A valine at the very end of the chain marks this site on a bacterial endoribonuclease L-PSP, near a histidine-bearing loop and a pair of arginines. Every structure and binding change described here was computed by a model assessing predicted interfaces, not measured.

Target: MRIGIISENYFYSEEDGMTQIQRIDTNARLAEAVIYQGVVYFAGQVPETSVEQNTYEQTKEVLTLIDKLLEKIHSHKRRILNAQIFLANMQDYTLMNQAWDEWVDVQNPPARATVEAKLADPRWKVEIVITAAV

Starting minibinder: NESEEEIREEIEELIEEMERIIRELVKEGGDYDELVSFTFRFILYVRNNASEVDPEKVREVLKEALEALKEALEENKKKNQ

This is the structural model for those sequences.
């Protein structure tokens, strides 16, 4: 494999360093992303500007935020492994799926679970937690 | 004689060019996702451990990685002709 040849001299002495946990955009409470063993774990994504709009619009914003996070680490939605979706109200399942179905890579869909939960801000109708390959 | 500062400046230039190519490869499809993934994790390691790494060895590895990325980009262009 090309990459194995490229890193041969360096990996001989530094291999364990590249298997360490790496954190991106950290504050005292959390990191926006944590990378370990080729997997990225993102902080839960919630609406920021669409908080007064319905679940369809809020889901569209959240998925856009996810695309931006993936782009920052040179990954892509085709590489998402798992998506955990939290809905404030399960009656919004169809609205959430309308936004999701417009966005998802149908050839590489992630594993997914959707449950109802009371979210930390009463205006949030959706929160999505993603893991991806990186 | 080349100073450590000069080597570290070249390292940043190499990383910038590599990330430009990486962005193009990711946009063009998934054929090189493994190469991109490994290369990015090395870049992240170098950035997070700048004071601990050997700059001459890092530069050598980055030059090799850059050539692999250039070959991948050229190969990808041929697929699209």
């Amino acid at each position: 494999m090309r990459i194995g040849i490229i890193s041969e001299n360096y990996f001989y002495s530094e291999e364990d360093g590249m298997t360490q946990i790496q954190r991106i955009d950290t504050n005292a409470r959390l990191a926006e992303a944590v990378i370990y063993q080729g997997v990225v774990y993102f902080a839960g994504q919630v609406p920021e500007t669409s908080v007064e709009q319905n679940t369809y619009e809020q889901t569209k914003e959240v998925l856009t935020l996810i695309d931006k996070l993936l782009e920052k680490i040179h990954s892509h939605k085709r590489r998402i492994l798992n998506a955990q979706i939290f809905l404030a109200n399960m009656q919004d399942y169809t609205l959430m799926n309308q936004a999701w179905d417009e966005w998802v890579d149908v050839q590489n869909p992630p594993a997914r679970a959707t449950v109802e939960a009371k979210l930390a801000d009463p205006r949030w109708k959706v929160e999505i937690v993603i893991t991806a390959a990186v | 004689n080349e100073s450590e500062e000069e080597i570290r400046e070249e390292i940043e230039e190499l990383i910038e060019e590599m990330e430009r190519i990486i962005r193009e490869l990711v946009k063009e499809g998934g054929d090189y996702d493994e190469l991109v993934s490994f290369t990015f994790r090395f870049i992240l390691y170098v950035r997070n451990n700048a004071s601990e790494v050997d700059p001459e060895k890092v530069r050598e590895v980055l030059k090799e990685a850059l050539e692999a990325l250039k070959e991948a980009l050229e190969e990808n262009k041929k697929k699209n002709q």

The binder had 81 residues in three helices. Helix 1 lay against the target's H74 and H76, helix 2 ran from target R78 and R79 past the terminal V134 to Q22, and helix 3 met target Y10. Each variant was compared with the working design, initially this sequence, and its replacements were kept only if computed binding improved.

With R41Q and E60K, predicted affinity stayed about level. In helix 2, glutamine still touched target V134 but lost arginine's hydrogen bond to its backbone, while binder N48 gained a possibly compensating bond to target Q22. Position 60 made no lasting contact either way.

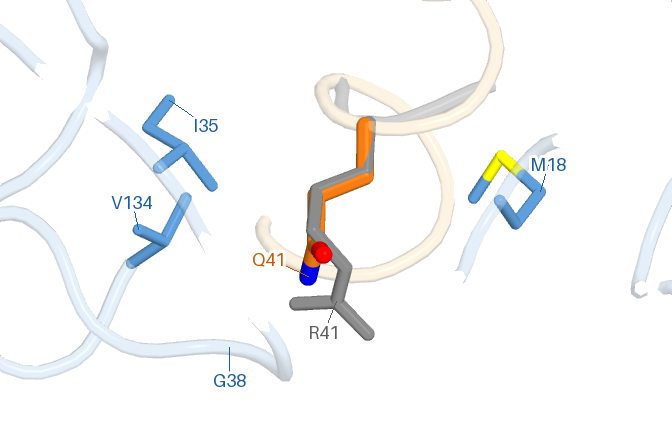
R41Q near target G38 and V134, with the old side chain gray, the new one orange and target residues blue. Dashes in these pictures mark polar contacts in a single prediction; only those that persist from model to model count as bonds in the text.

E13G, V58A and E60D left computed binding essentially unchanged. Binder positions 13 and 60 were off the interface, and alanine in helix 3 only grazed target Y10, suggesting that valine's packing there had contributed little.

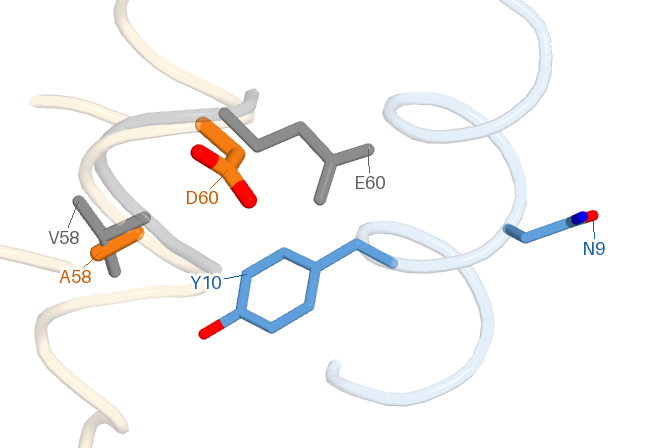
V58A and E60D with target N9 and Y10.

The variant carrying D33Q and T39Y fell sharply in predicted affinity. It could not be placed reliably on the target. Binder D33 had formed salt bridges with target R78 and R79, so losing its charge is a plausible cause, though a bulky tyrosine at 39 could also have interfered.

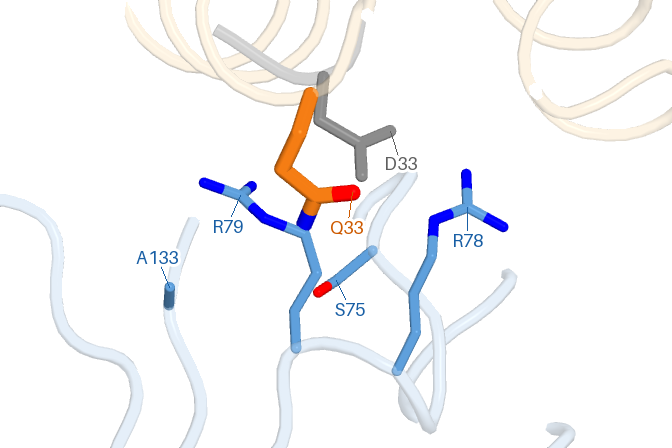
D33Q laid onto the earlier design's pose, beside target R78 and R79.

F38E raised predicted affinity and entered the working design. On helix 2, phenylalanine had rested against target I3, S7, F11 and M18. Glutamate instead hydrogen-bonded to the backbone of target G4, I5, I6 and S7, where a short helix begins. The first turn of a helix exposes amide groups, which probably suited a polar neighbor better than an aromatic ring.

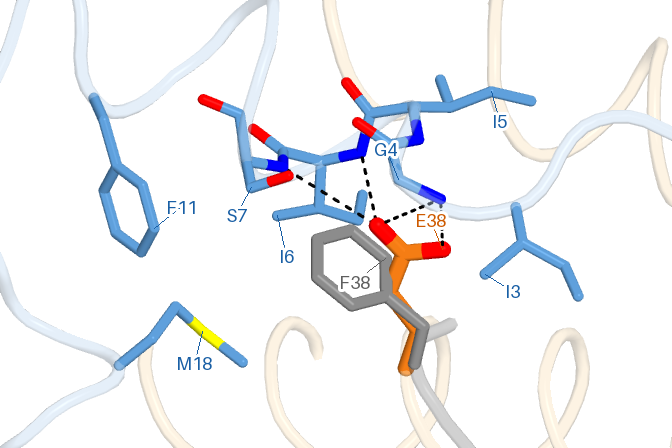
F38E with target I3 through S7, F11 and M18.

After L44F, computed binding went down steeply. The ring met target Q22 and I24 just as leucine had, but along helix 2, S37 lost its bond to target R79, and S37 and R41 stopped packing against target V134. The extra bulk may have shifted the helix.

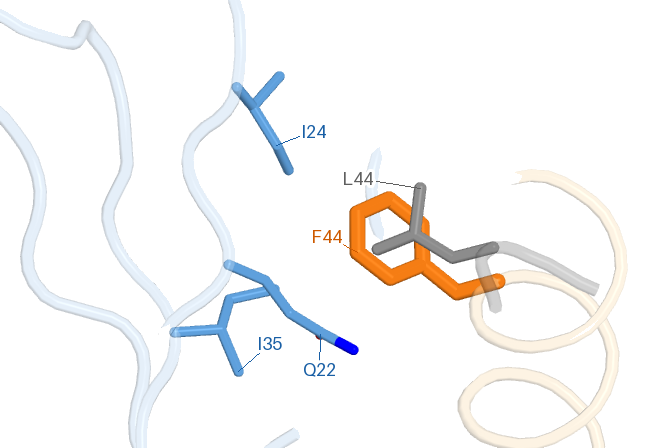
L44F beside target Q22, I24 and I35.

Pairing L44F with E64K also lowered predicted affinity greatly. The lysine in helix 3 gained a hydrogen bond to target N9, but binder S37 was disturbed as before. The new bond apparently could not offset the phenylalanine.

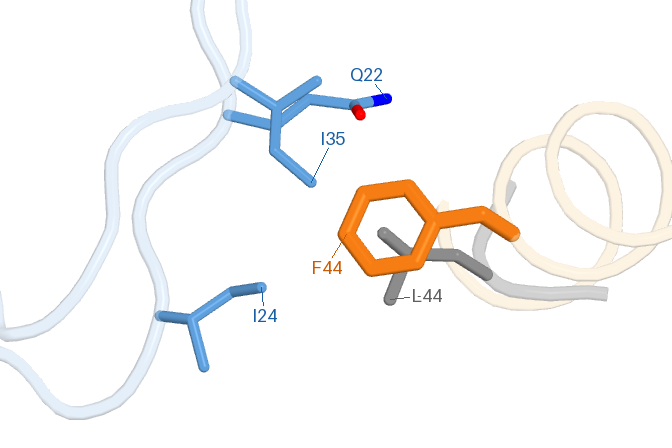
L44F in the paired variant, with target Q22, I24 and I35.

Y45W brought computed binding down. Tyrosine on helix 2 had contacted target Y10 and Q20, whereas tryptophan lay against F11 and Y12. Despite gains elsewhere, binder E38 lost its bonds to the target backbone at I5 and I6, so accommodating the larger ring may have cost more than it returned.

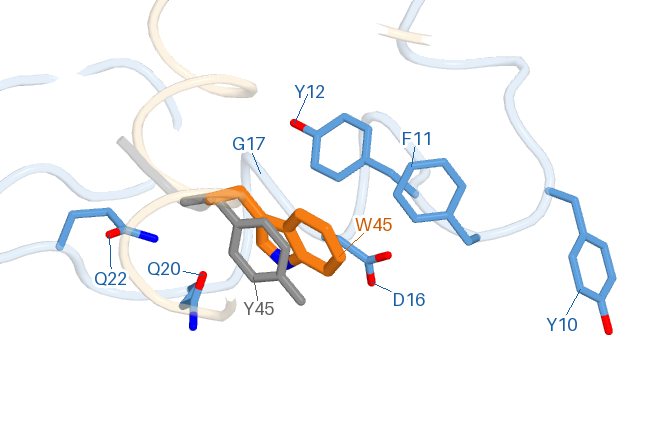
Y45W among target Y10, F11, Y12 and Q20.

With E34S alone, predicted affinity fell a long way. Both side chains touched target I3, but binder S37 lost its bond to target R79, and binder E38 its bond to target S7. Removing an acid from the start of helix 2 probably weakened attraction to the target's nearby arginines.

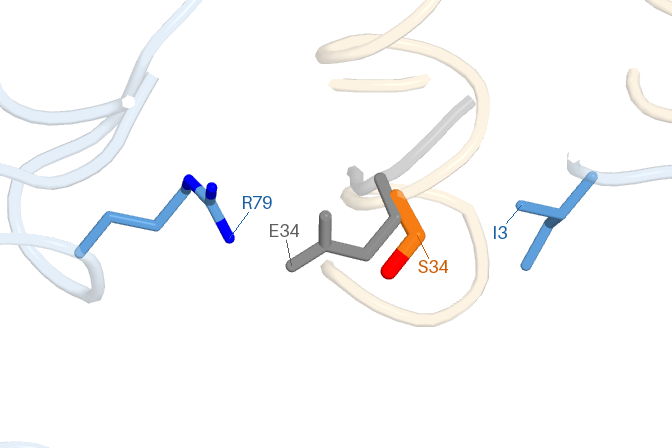
E34S with target I3 and R79.

I22M and V58A together sent computed binding up, and both were kept. Methionine in helix 1 leaned on target H74 as isoleucine had, alanine gave up target Y10, and binder Y45 gained a backbone hydrogen bond with target Q22. These contacts do not clearly explain the gain, and neither replacement was tested alone.

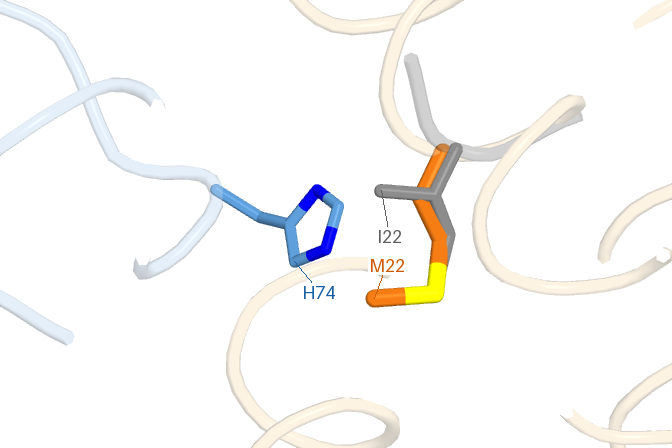
I22M beside target H74.

Combining S37P, R41K and Y45F produced a large fall in predicted affinity. Proline removed serine's bond to target R79 and may have strained helix 2. Lysine lost arginine's links to target E14, M18 and V134, while phenylalanine let go of target Q20 and Q22. Any of these could have contributed.

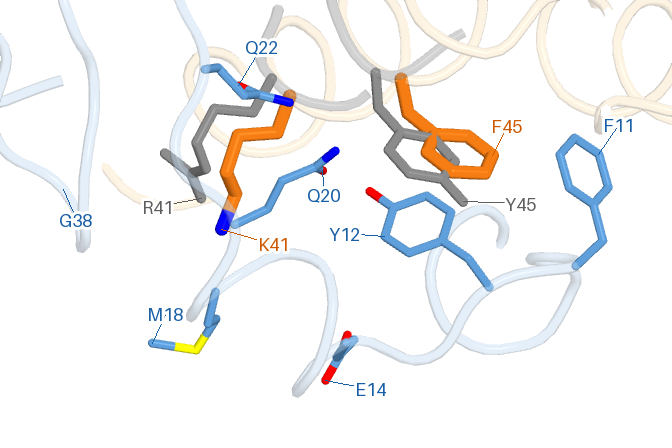
Y45F and R41K with target F11, Y12, E14, M18, Q20 and Q22.

For R23G, D33N and R41D, computed binding dropped heavily. No dependable binding arrangement emerged. The original side chains had engaged target H74, R78 and V134, respectively. Neutralizing binder D33 and placing an acid near target E14 and the terminal carboxylate were both plausible liabilities, as was glycine within a helix.

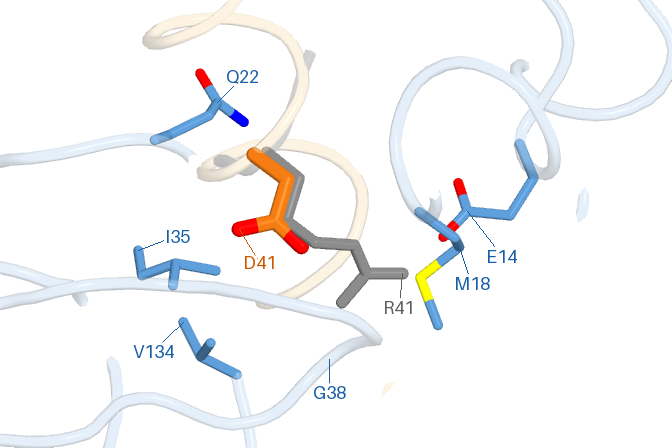
R41D laid onto the earlier design's pose, near target E14, M18, Q22 and V134.

R23F, E38Q and A68R made little difference to predicted affinity. Phenylalanine met target E71 in place of H74, and binder R68 found no stable partner. Glutamine rested on target I5 without glutamate's backbone bonds, but also without its unfavorable closeness to target E14. Those effects may have balanced, so a charge at binder position 38 did not appear essential.

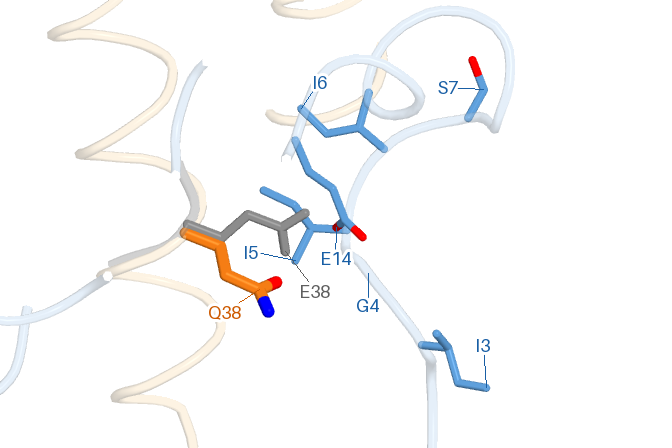
E38Q with target I3 through S7 and E14.

When F40M, E64D and A65P were combined, computed binding went far down. Methionine retained target I73 and H74 but lost V134, and aspartate made no lasting contact. Proline still touched target I6, yet could have distorted helix 3, so the loss cannot be assigned to F40M alone.

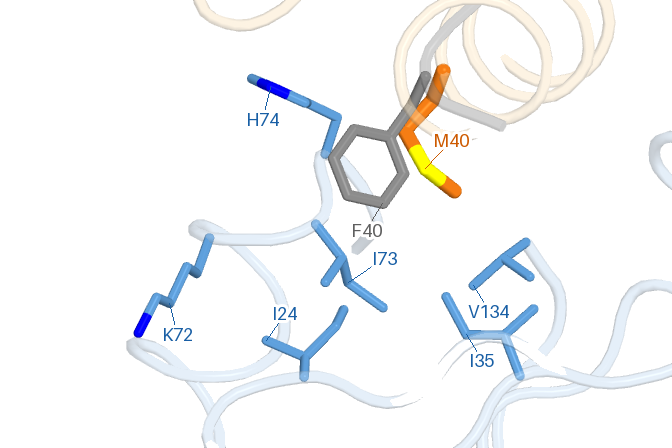
F40M among target I73, H74 and V134.

With E34D, T39I and N48Q, predicted affinity rose, and all three helix 2 replacements joined the working design. Aspartate preserved the salt bridge to target R79 while touching I3. Isoleucine made hydrophobic contact with target I6, which threonine had scarcely reached, and the longer glutamine bonded to the backbone of target R23 instead of to Q22. Their separate contributions were unresolved.

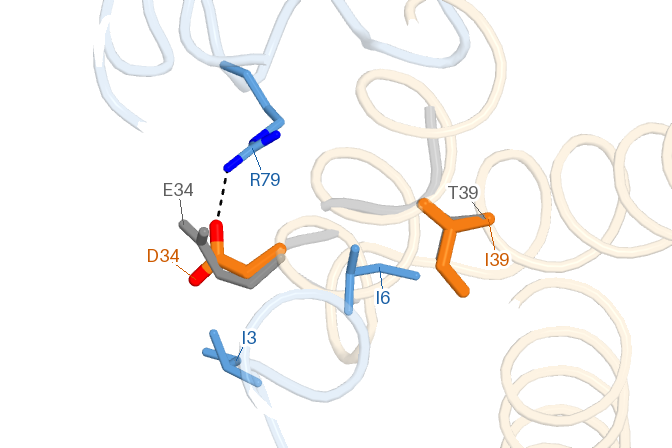
E34D and T39I with target I3, I6 and R79.

D33Y, F42L and L44H cut computed binding severely. The model found no convincing placement for this variant. The replacements removed the acid facing target R78 and R79 and altered the hydrophobic residues against target I6 and I24, so several supports may have failed together.

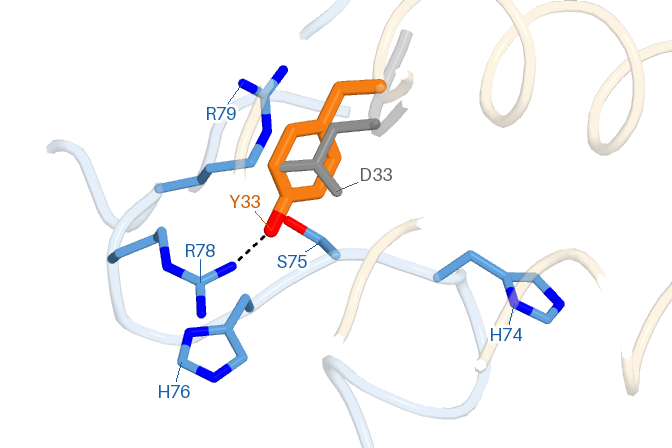
D33Y near target H74, H76, R78 and R79.

The variant with L35S and F40I showed a steep fall in predicted affinity. Serine gained bonds to the backbone of target M1, R2 and I3, but isoleucine missed target I73, and binder G29 and D33 lost their links to target R78. A shorter, branched side chain at 40 may have seated the binder less well.

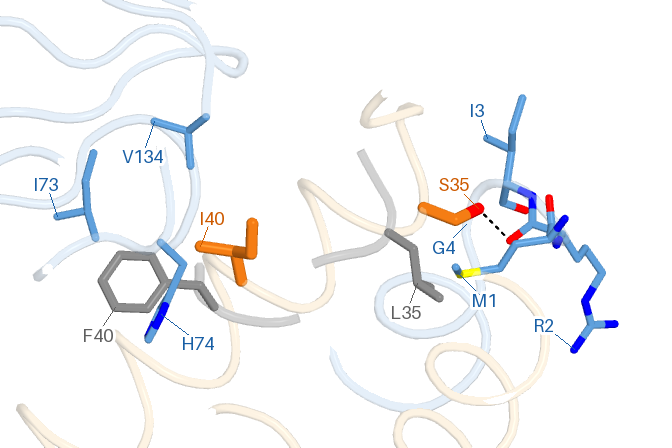
F40I and L35S with target M1 through G4, I73, H74 and V134.

Under R23K and L35M, computed binding held roughly steady. Lysine only brushed target H74, like the arginine before it, and methionine picked up target M1. Both binder positions seemed peripheral enough to tolerate conservative replacements.

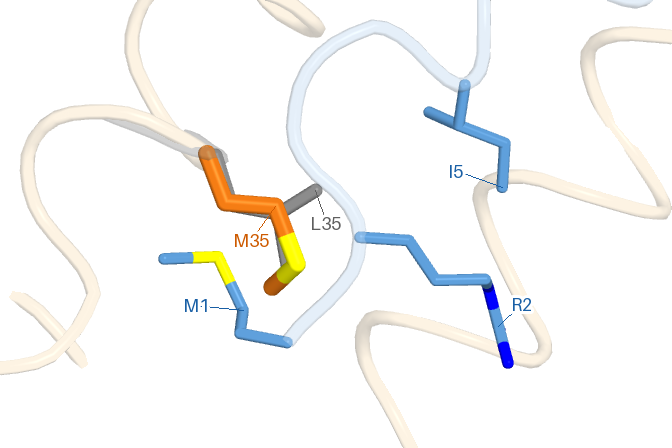
L35M near target M1, R2 and I5.

D33W with L35F drove predicted affinity sharply down. Tryptophan spread across target S75, H76, R78 and R79, and phenylalanine covered target M1 and R2. However, the salt bridges from binder positions 33 and 34 disappeared, suggesting that added packing was a poor substitute for charge pairing.

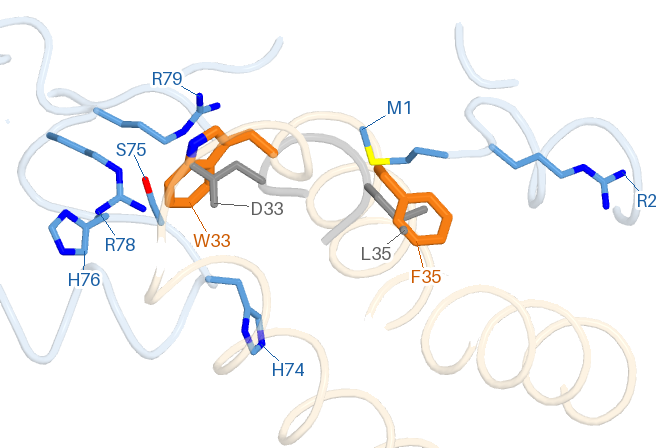
D33W and L35F with target M1, R2, S75, H76, R78 and R79.

The best design overall carried I22M, E34D, F38E, T39I, N48Q and V58A. Its interface was confidently modelled, and its predicted affinity stood far above that of the start.

Final sequence: NESEEEIREEIEELIEEMERIMRELVKEGGDYDDLVSEIFRFILYVRQNASEVDPEKAREVLKEALEALKEALEENKKKNQ

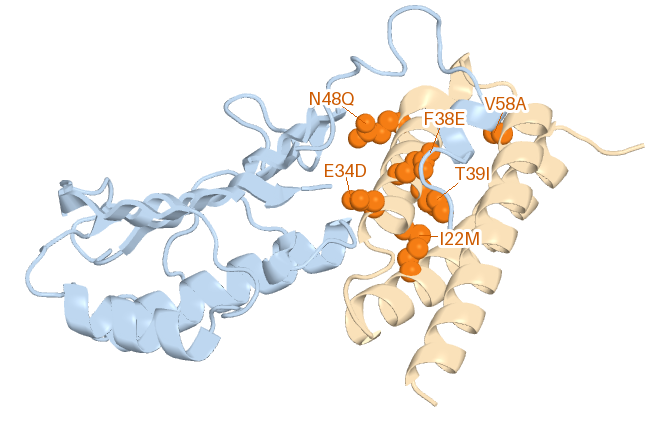
The final complex, with the target pale blue, the binder pale orange and side chains that differ from the start as orange spheres.

For this target, the predictions favored an interface carried by binder helix 2, supported by E19, M22 and V26 of helix 1 against the target's histidine loop. They preferred acids at binder positions 33 and 34 facing target R78 and R79, with serine at 37 bonding to R79. At 38 they favored a polar side chain, glutamate or possibly glutamine, beside the start of the target's short helix.

The favored packing came from binder F40 against target I73, H74 and V134, binder I39 and F42 against target I6, and binder L44 against target Q22 and I24. Binder R41 held the target's terminal valine, although glutamine appeared tolerable there. The clearest things to avoid were serine at 34, phenylalanine at 44 and tryptophan at 45. Variants with several replacements also argued, less directly, against removing the charge at 33, giving up the ring at 40 or putting proline into the helices.